The target is the [ribosomal protein bS18]-alanine N-acetyltransferase of Alphaproteobacteria, or possibly one domain of it.

Target sequence: MTEIITIDLDDAARLASLHRAAFGKGWSAAEFQKHINNEFDDVIGRLDKGKVIAFAVLRTQSDQSELLTIVVDPAYRGRDIGHNLLSEAERCVVSRGADIMFLEVAADNTVATALYQKLGYVRCGTRKGYYRRVNGRIDAHLFQKRL

The starting binder, a 73-residue miniprotein: MLSNIRWFIRGITREELEEKLEDYVEEAKRYLKKQLGKDVELWYEIDELEDLEGRPMFGINFEYYDDEDEENQ

The site lies mostly on the target's strands and nearby loops. It mixes nonpolar residues (F40, F102, C124, L142) with charged ones (E66, E104, R127), and the binder meets it with three strands, a helix and several loops. All structures and outcomes here are computed predictions, not measurements. Each candidate mutates the template, meaning the best design so far, and its mutations carry forward only if it becomes the new template.

## Candidate 1: R6S and L52R

Binder R6, on the first strand, forms salt bridges with target E66 and E104, while the loop residue L52 rests against target Q144 and R146. The modelled interface deteriorates sharply, leaving no reliable placement. Serine gives up the salt bridges, and arginine brings positive charge toward target R146, so either could be responsible.

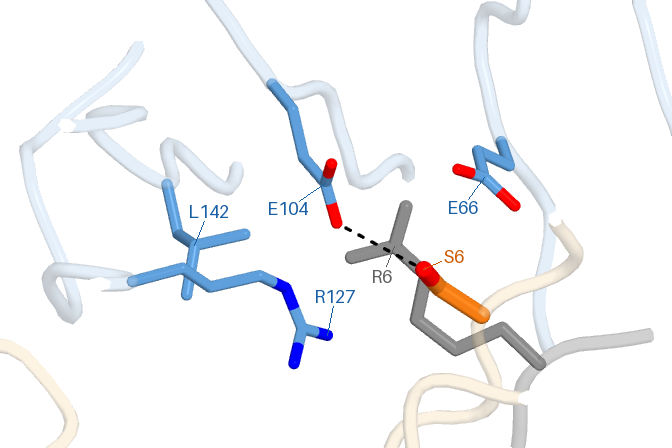
R6S, with the old side chain in gray, the new one in orange, and target E66, E104, R127 and L142 in blue. In every panel, a dashed line is a polar contact in that particular model; only those that persist from model to model count as bonds in the text.

## Candidate 2: R10L

In a binder loop, R10 pairs with target D63 and D99 and touches I100. The mutation brings a predicted gain and becomes the template. L10 lies against target F102, and the binder shifts: its M1, N4 and I5 reach target K34, R59 and F40 respectively, while its second strand gives up some contacts with target R127 and C124. The benefit may come from this reseating as much as from leucine's nonpolar contact.

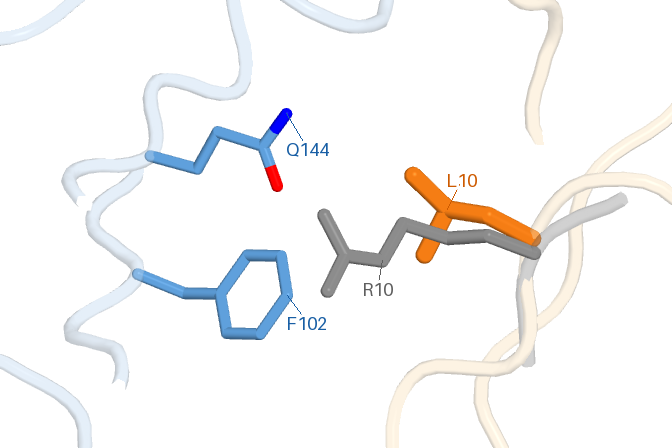
R10L near target F102 and Q144, with the old binder superimposed on the new pose.

## Candidate 3: S3R and N61F

Neither S3, on the binder's first strand, nor N61, on its third, touches the target consistently. The modelled interface improves, and both mutations enter the template. R3 now leans on target N38, while F61 still has no steady partner. Binder L49 gains target G125 and T126, and binder F8 leaves target E66. Arginine's reach may help, or phenylalanine may steady the fold; their effects cannot be separated.

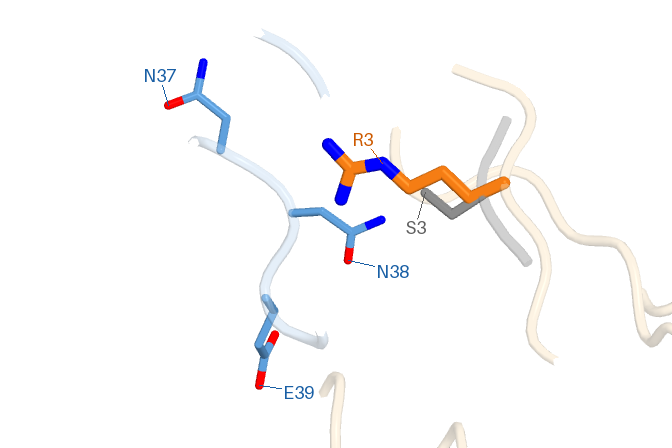
S3R beside target N37, N38 and E39.

## Candidate 4: Q35R

Q35, on the binder's helix, lies against target F40. The prediction is essentially unchanged, so the template keeps glutamine. Arginine preserves the contact and adds a salt bridge to target E39, but it also approaches target R96. Attraction and repulsion may roughly cancel.

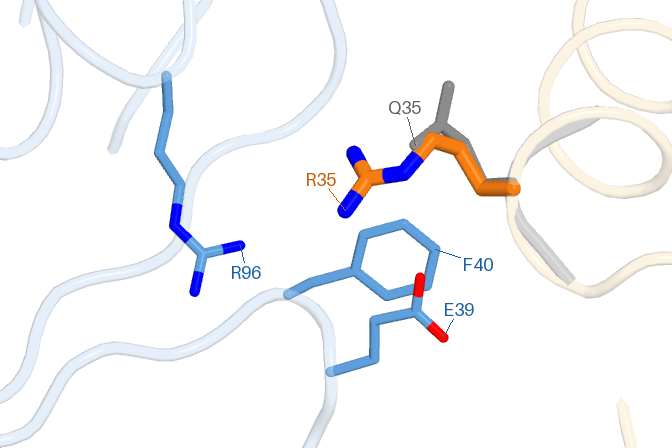
Q35R among target E39, F40 and R96.

## Candidate 5: W7M and M57F

On the binder's first strand, W7 covers target Q61 and S62 and hydrogen-bonds to the Q61 backbone. M57, on its third strand, touches target C124. A large predicted loss follows, with no dependable pose. Methionine lacks tryptophan's ring and hydrogen-bond donor, and phenylalanine is stiffer than the methionine it replaces. Both are plausible causes.

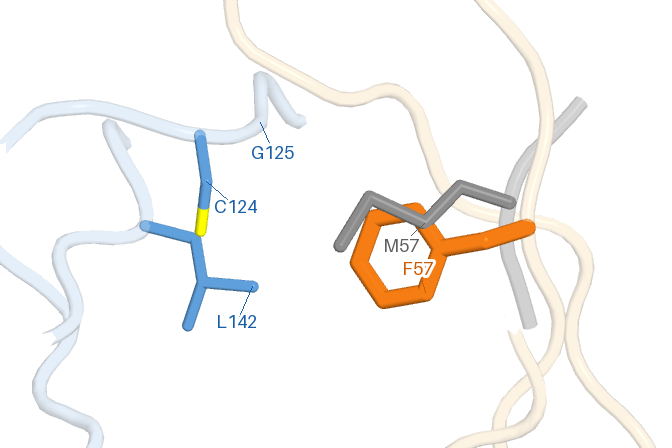
M57F superimposed on the earlier pose, near target C124, G125 and L142.

## Candidate 6: E50R

E50, on the binder's second strand, makes a backbone-to-backbone hydrogen bond with target T126 and lies along target K128 in a salt bridge. The modelled interface deteriorates severely, and the binder's position becomes uncertain. Arginine could in principle make the same backbone bond, so the likelier problem is the reversed charge beside that lysine.

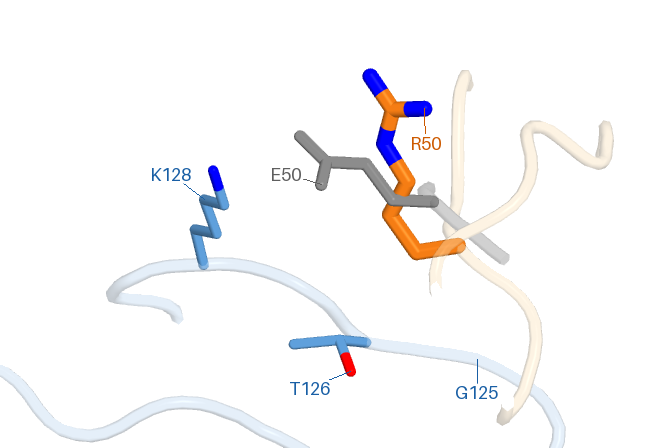
E50R superimposed on the earlier pose, beside target G125, T126 and K128.

## Candidate 7: Q35N and L49M

Binder Q35 touches target F40, and L49, on the binder's second strand, nestles against target G125, T126, R127 and L142. The predicted loss is large. N35 still reaches target F40, and binder F8 regains target E66, but of leucine's partners M49 keeps only R127. This suggests that branched leucine fits the surface better, although shortening residue 35 may also contribute.

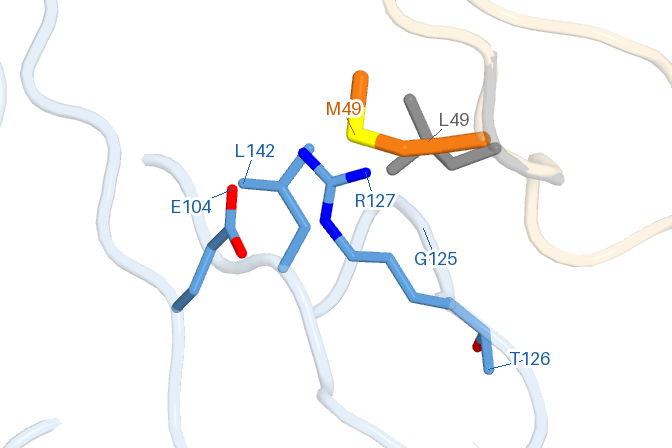
L49M with target E104, G125, T126, R127 and L142.

## Candidate 8: F8W and D47Q

F8, on the binder's first strand, sits against target F102 and L142 and bonds through its backbone to target Q64. On the second strand, D47 pairs with target R127. Together the mutations produce a large predicted loss. W8 keeps those partners and adds target E66 and E104, Q47 trades the salt bridge for a hydrogen bond and packing, and binder L49 loses target G125. The extra contacts may not repay the added bulk or the missing charge.

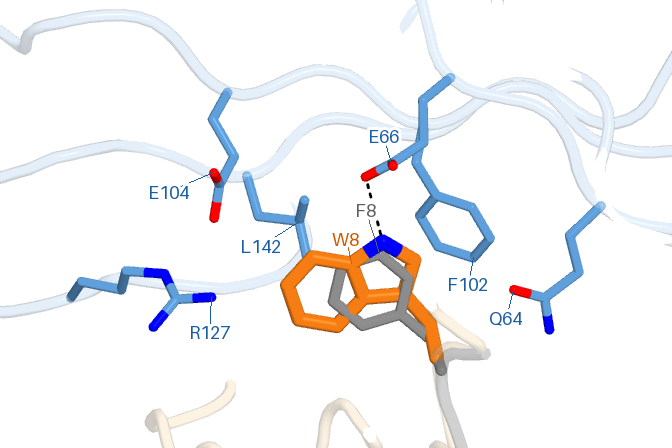
F8W among target Q64, E66, F102, E104, R127 and L142.

## Candidate 9: Y31P and E50D

From the binder's helix, Y31 contacts target F40, Q61 and S62 and hydrogen-bonds to the S62 backbone. Binder E50 holds target T126 and K128. The modelled interface deteriorates greatly, and the binder sits differently. P31 meets target N38, F40, R59 and Q61, while D50 pairs its backbone with target C124. Proline may distort the helix, and aspartate may be too short to hold target K128.

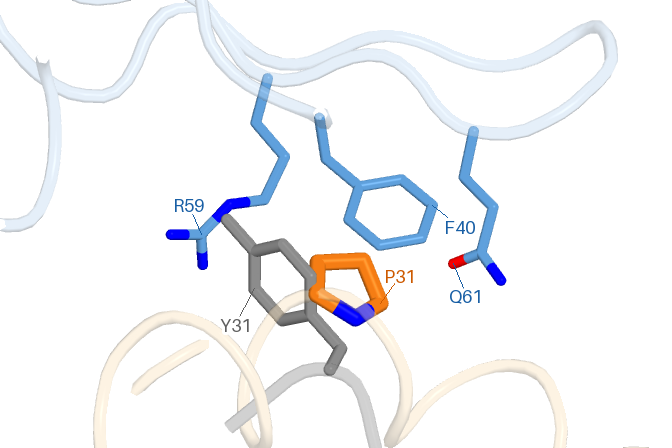
Y31P near target F40, R59 and Q61, with the old binder superimposed on the new pose.

## Candidate 10: Y31S

Here binder Y31, which spans target F40, Q61 and S62, changes alone. The result is a large predicted loss, with no trustworthy arrangement of the complex. Serine retains a hydroxyl but lacks the ring, which probably both supplies the packing surface and carries that hydroxyl out to the target backbone.

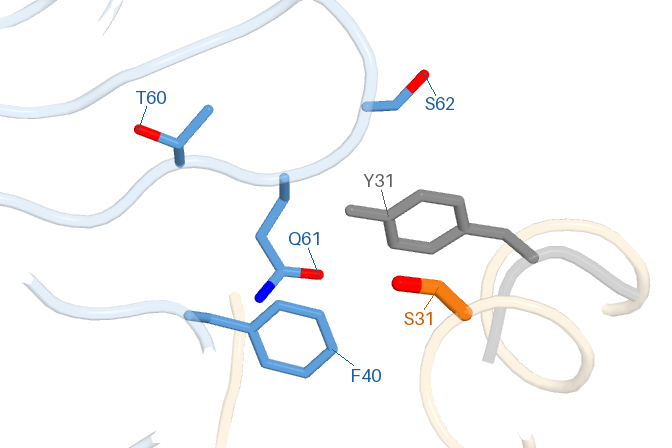
Y31S facing target F40, T60, Q61 and S62.

## Candidate 11: Q35Y

Tyrosine replaces binder Q35, a neighbour of target F40. The modelled interface deteriorates sharply. Y35 still touches the same residue, so the contacts do not explain the result. Since arginine is tolerated here, the position may prefer a long, flexible side chain to a rigid ring.

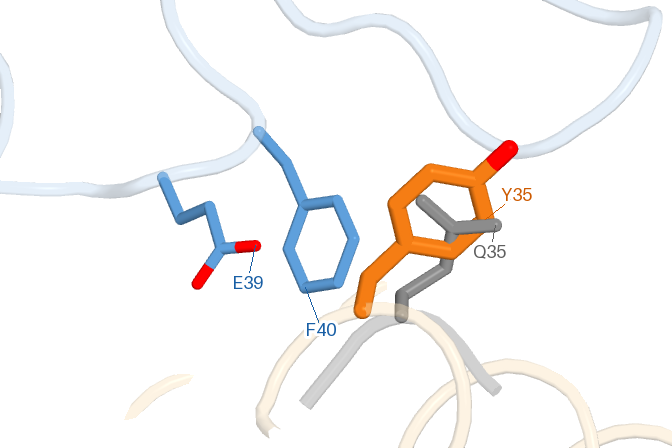
Q35Y beside target E39 and F40.

## Candidate 12: W7Q

Binder W7 lies over target Q61 and S62 and bonds to the Q61 backbone. Glutamine in its place gives a large predicted loss. Q7 only grazes target Q61 and Q64. Farther away, binder L49 loses target G125 and T126, and binder E50 loses its salt bridge to target K128. The broad tryptophan ring therefore seems to help seat the second strand as well as its own.

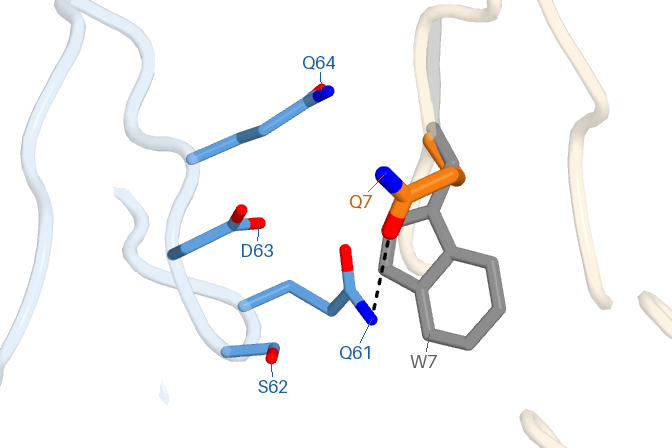
W7Q alongside target Q61, S62, D63 and Q64.

## Candidate 13: M57H

On the binder's third strand, M57 rests on target C124. With histidine there, the modelled interface deteriorates severely and no convincing pose emerges. A polar, rigid ring is probably a poor substitute for a flexible, nonpolar chain at this spot, even though the original contact looks modest.

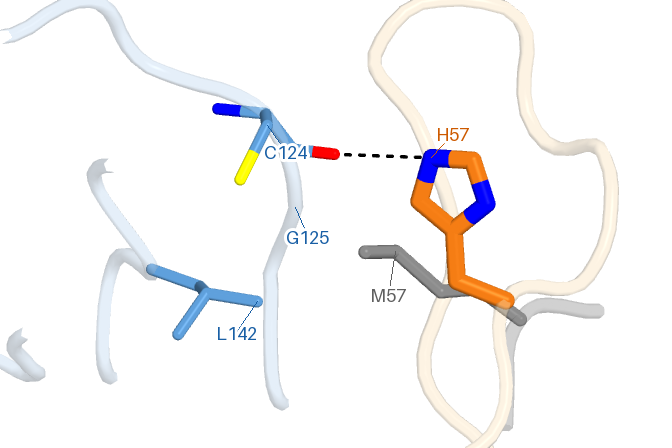
M57H near target C124, G125 and L142.

## Candidate 14: M57R

Arginine now replaces binder M57 opposite target C124. The predicted loss is again large, and the binder cannot be placed reliably. Arginine is flexible, but it is longer and carries a charge that is costly to bury. Taken with histidine and phenylalanine, it suggests a need for a side chain that is both slender and nonpolar.

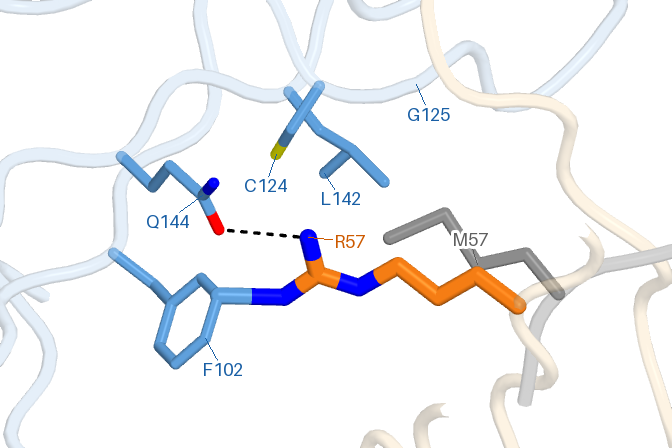
M57R with target F102, C124, G125, L142 and Q144.

## Candidate 15: I5H and F8Y

On the binder's first strand, I5 touches target F40 and Q61, and F8 engages target Q64, F102 and L142. The modelled interface deteriorates greatly. Both new residues keep these partners, and Y8 adds hydrogen bonds to target E104 and R127. However, binder R3 leaves target N38, and binder W7 loses its bond to target Q61. Added polarity at either position may unsettle the strand.

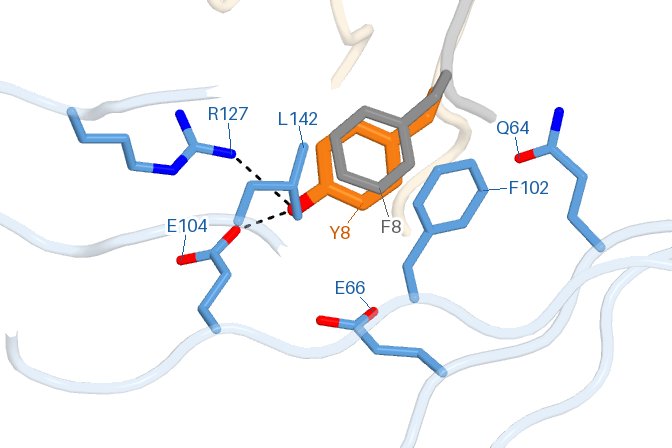
F8Y among target Q64, E66, F102, E104, R127 and L142.

## Candidate 16: R3K and E50K

Binder R3 leans on target N38, while binder E50 bonds to target T126 and pairs with target K128. A large predicted loss results, and the pose is unresolved. R3K preserves charge, whereas E50K reverses it. The parallel with E50R makes the reversal the stronger suspect, though R3K is not tested alone.

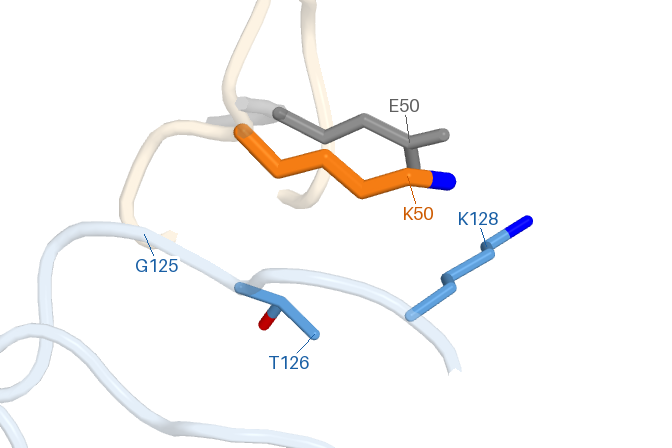
E50K superimposed on the earlier pose, beside target G125, T126 and K128.

## Candidate 17: M1I and E48D

The binder's first residue, M1, touches target K34, and E48, on its second strand, only brushes target R127. The modelled interface deteriorates, plainly but not drastically. I1 has no lasting contact, D48 remains marginal, and binder L49 loses target G125 and T126 as binder F8 picks up target E66. Lost packing at the terminus or around residue 49 could account for this.

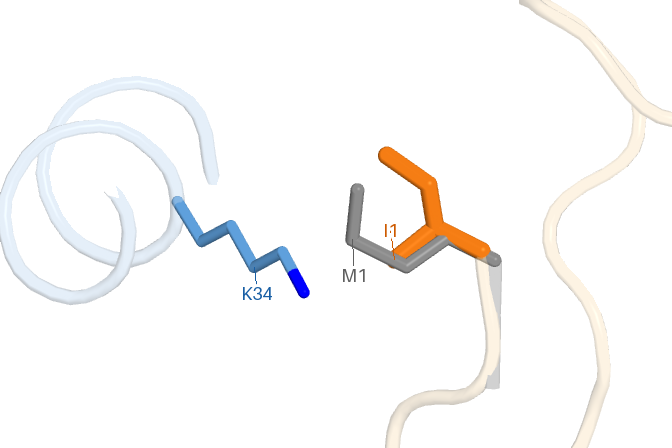
M1I near target K34.

## Candidate 18: L49D

Binder L49 fills the space against target G125, T126, R127 and L142. Aspartate brings a large predicted loss and no credible placement. Pairing with target R127 might look attractive, but this position apparently needs nonpolar bulk, and a short, charged side chain would have to shed water to sit there.

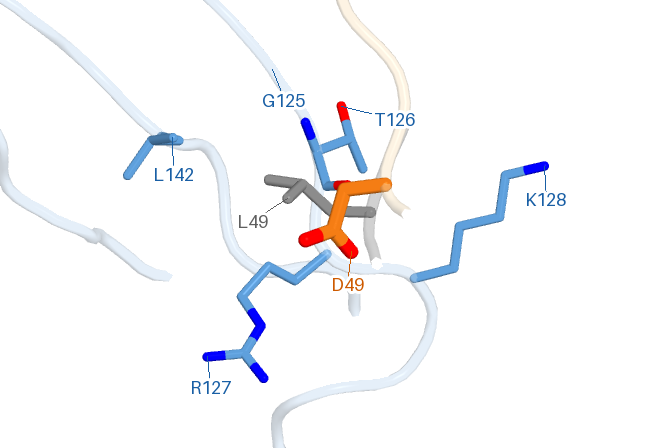
L49D with target G125, T126, R127, K128 and L142.

## Candidate 19: W7E and L49T

Binder W7 covers target Q61 and S62, and binder L49 lies against target G125 to R127 and L142. The modelled interface deteriorates sharply, leaving no well-defined complex. Both replacements are smaller and more polar. The single mutations W7Q and L49D suggest that lost packing at either site could be enough.

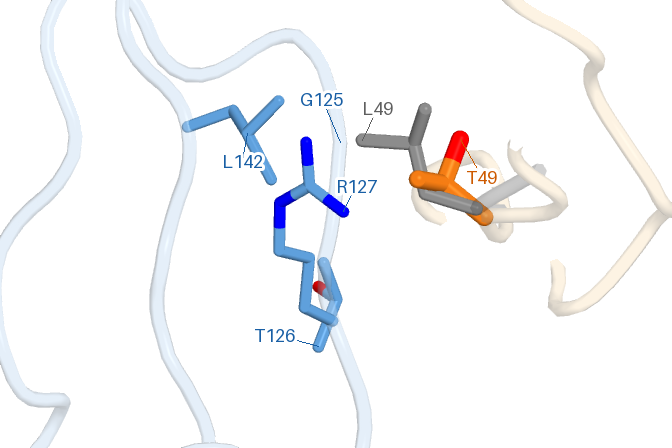
L49T near target G125, T126, R127 and L142.

## What the target wants

The best design overall is candidate 3, which carries S3R, R10L and N61F. Its interface is confidently modelled and represents a large predicted gain over the start.

Final sequence: MLRNIRWFILGITREELEEKLEDYVEEAKRYLKKQLGKDVELWYEIDELEDLEGRPMFGIFFEYYDDEDEENQ

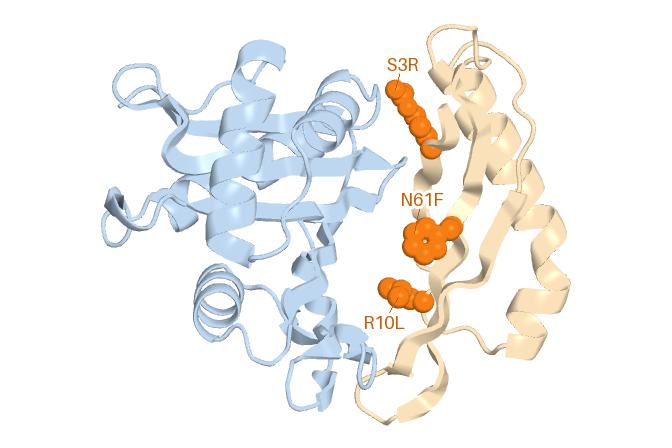
The final complex, with the target in pale blue, the binder in pale orange and the side chains that differ from the start as orange spheres.

The predictions favor a binder that holds two regions of the target together. Around target F40, Q61 and S62, they favor large aromatics that both pack and hydrogen-bond to the backbone, namely binder W7 and Y31. Binder I5, L32, Q35 and L36 also gather around target F40, and position 35 accepts glutamine or arginine.

Along the target stretch from R123 to K128, they favor a nonpolar leucine at binder position 49, a glutamate at 50 facing target K128, and a flexible methionine at 57 against target C124. Between the regions, binder L10 is preferred to arginine and joins F8 on target F102. Binder R6 pairs with target E66 and E104, and binder D47 with target R127. Keeping R6, F8 and D47 looks prudent, though each changes only alongside another mutation, just as R3 and F61 are supported only as a pair.

The predictions argue against shrinking the aromatics at binder positions 7 and 31, placing positive charge at 50, putting charge at 49 or a polar side chain at 57, and adding tyrosine at 35. Extra hydrogen bonds or salt bridges do not guarantee a predicted gain, particularly when they come with a nearby like charge or with lost contacts elsewhere.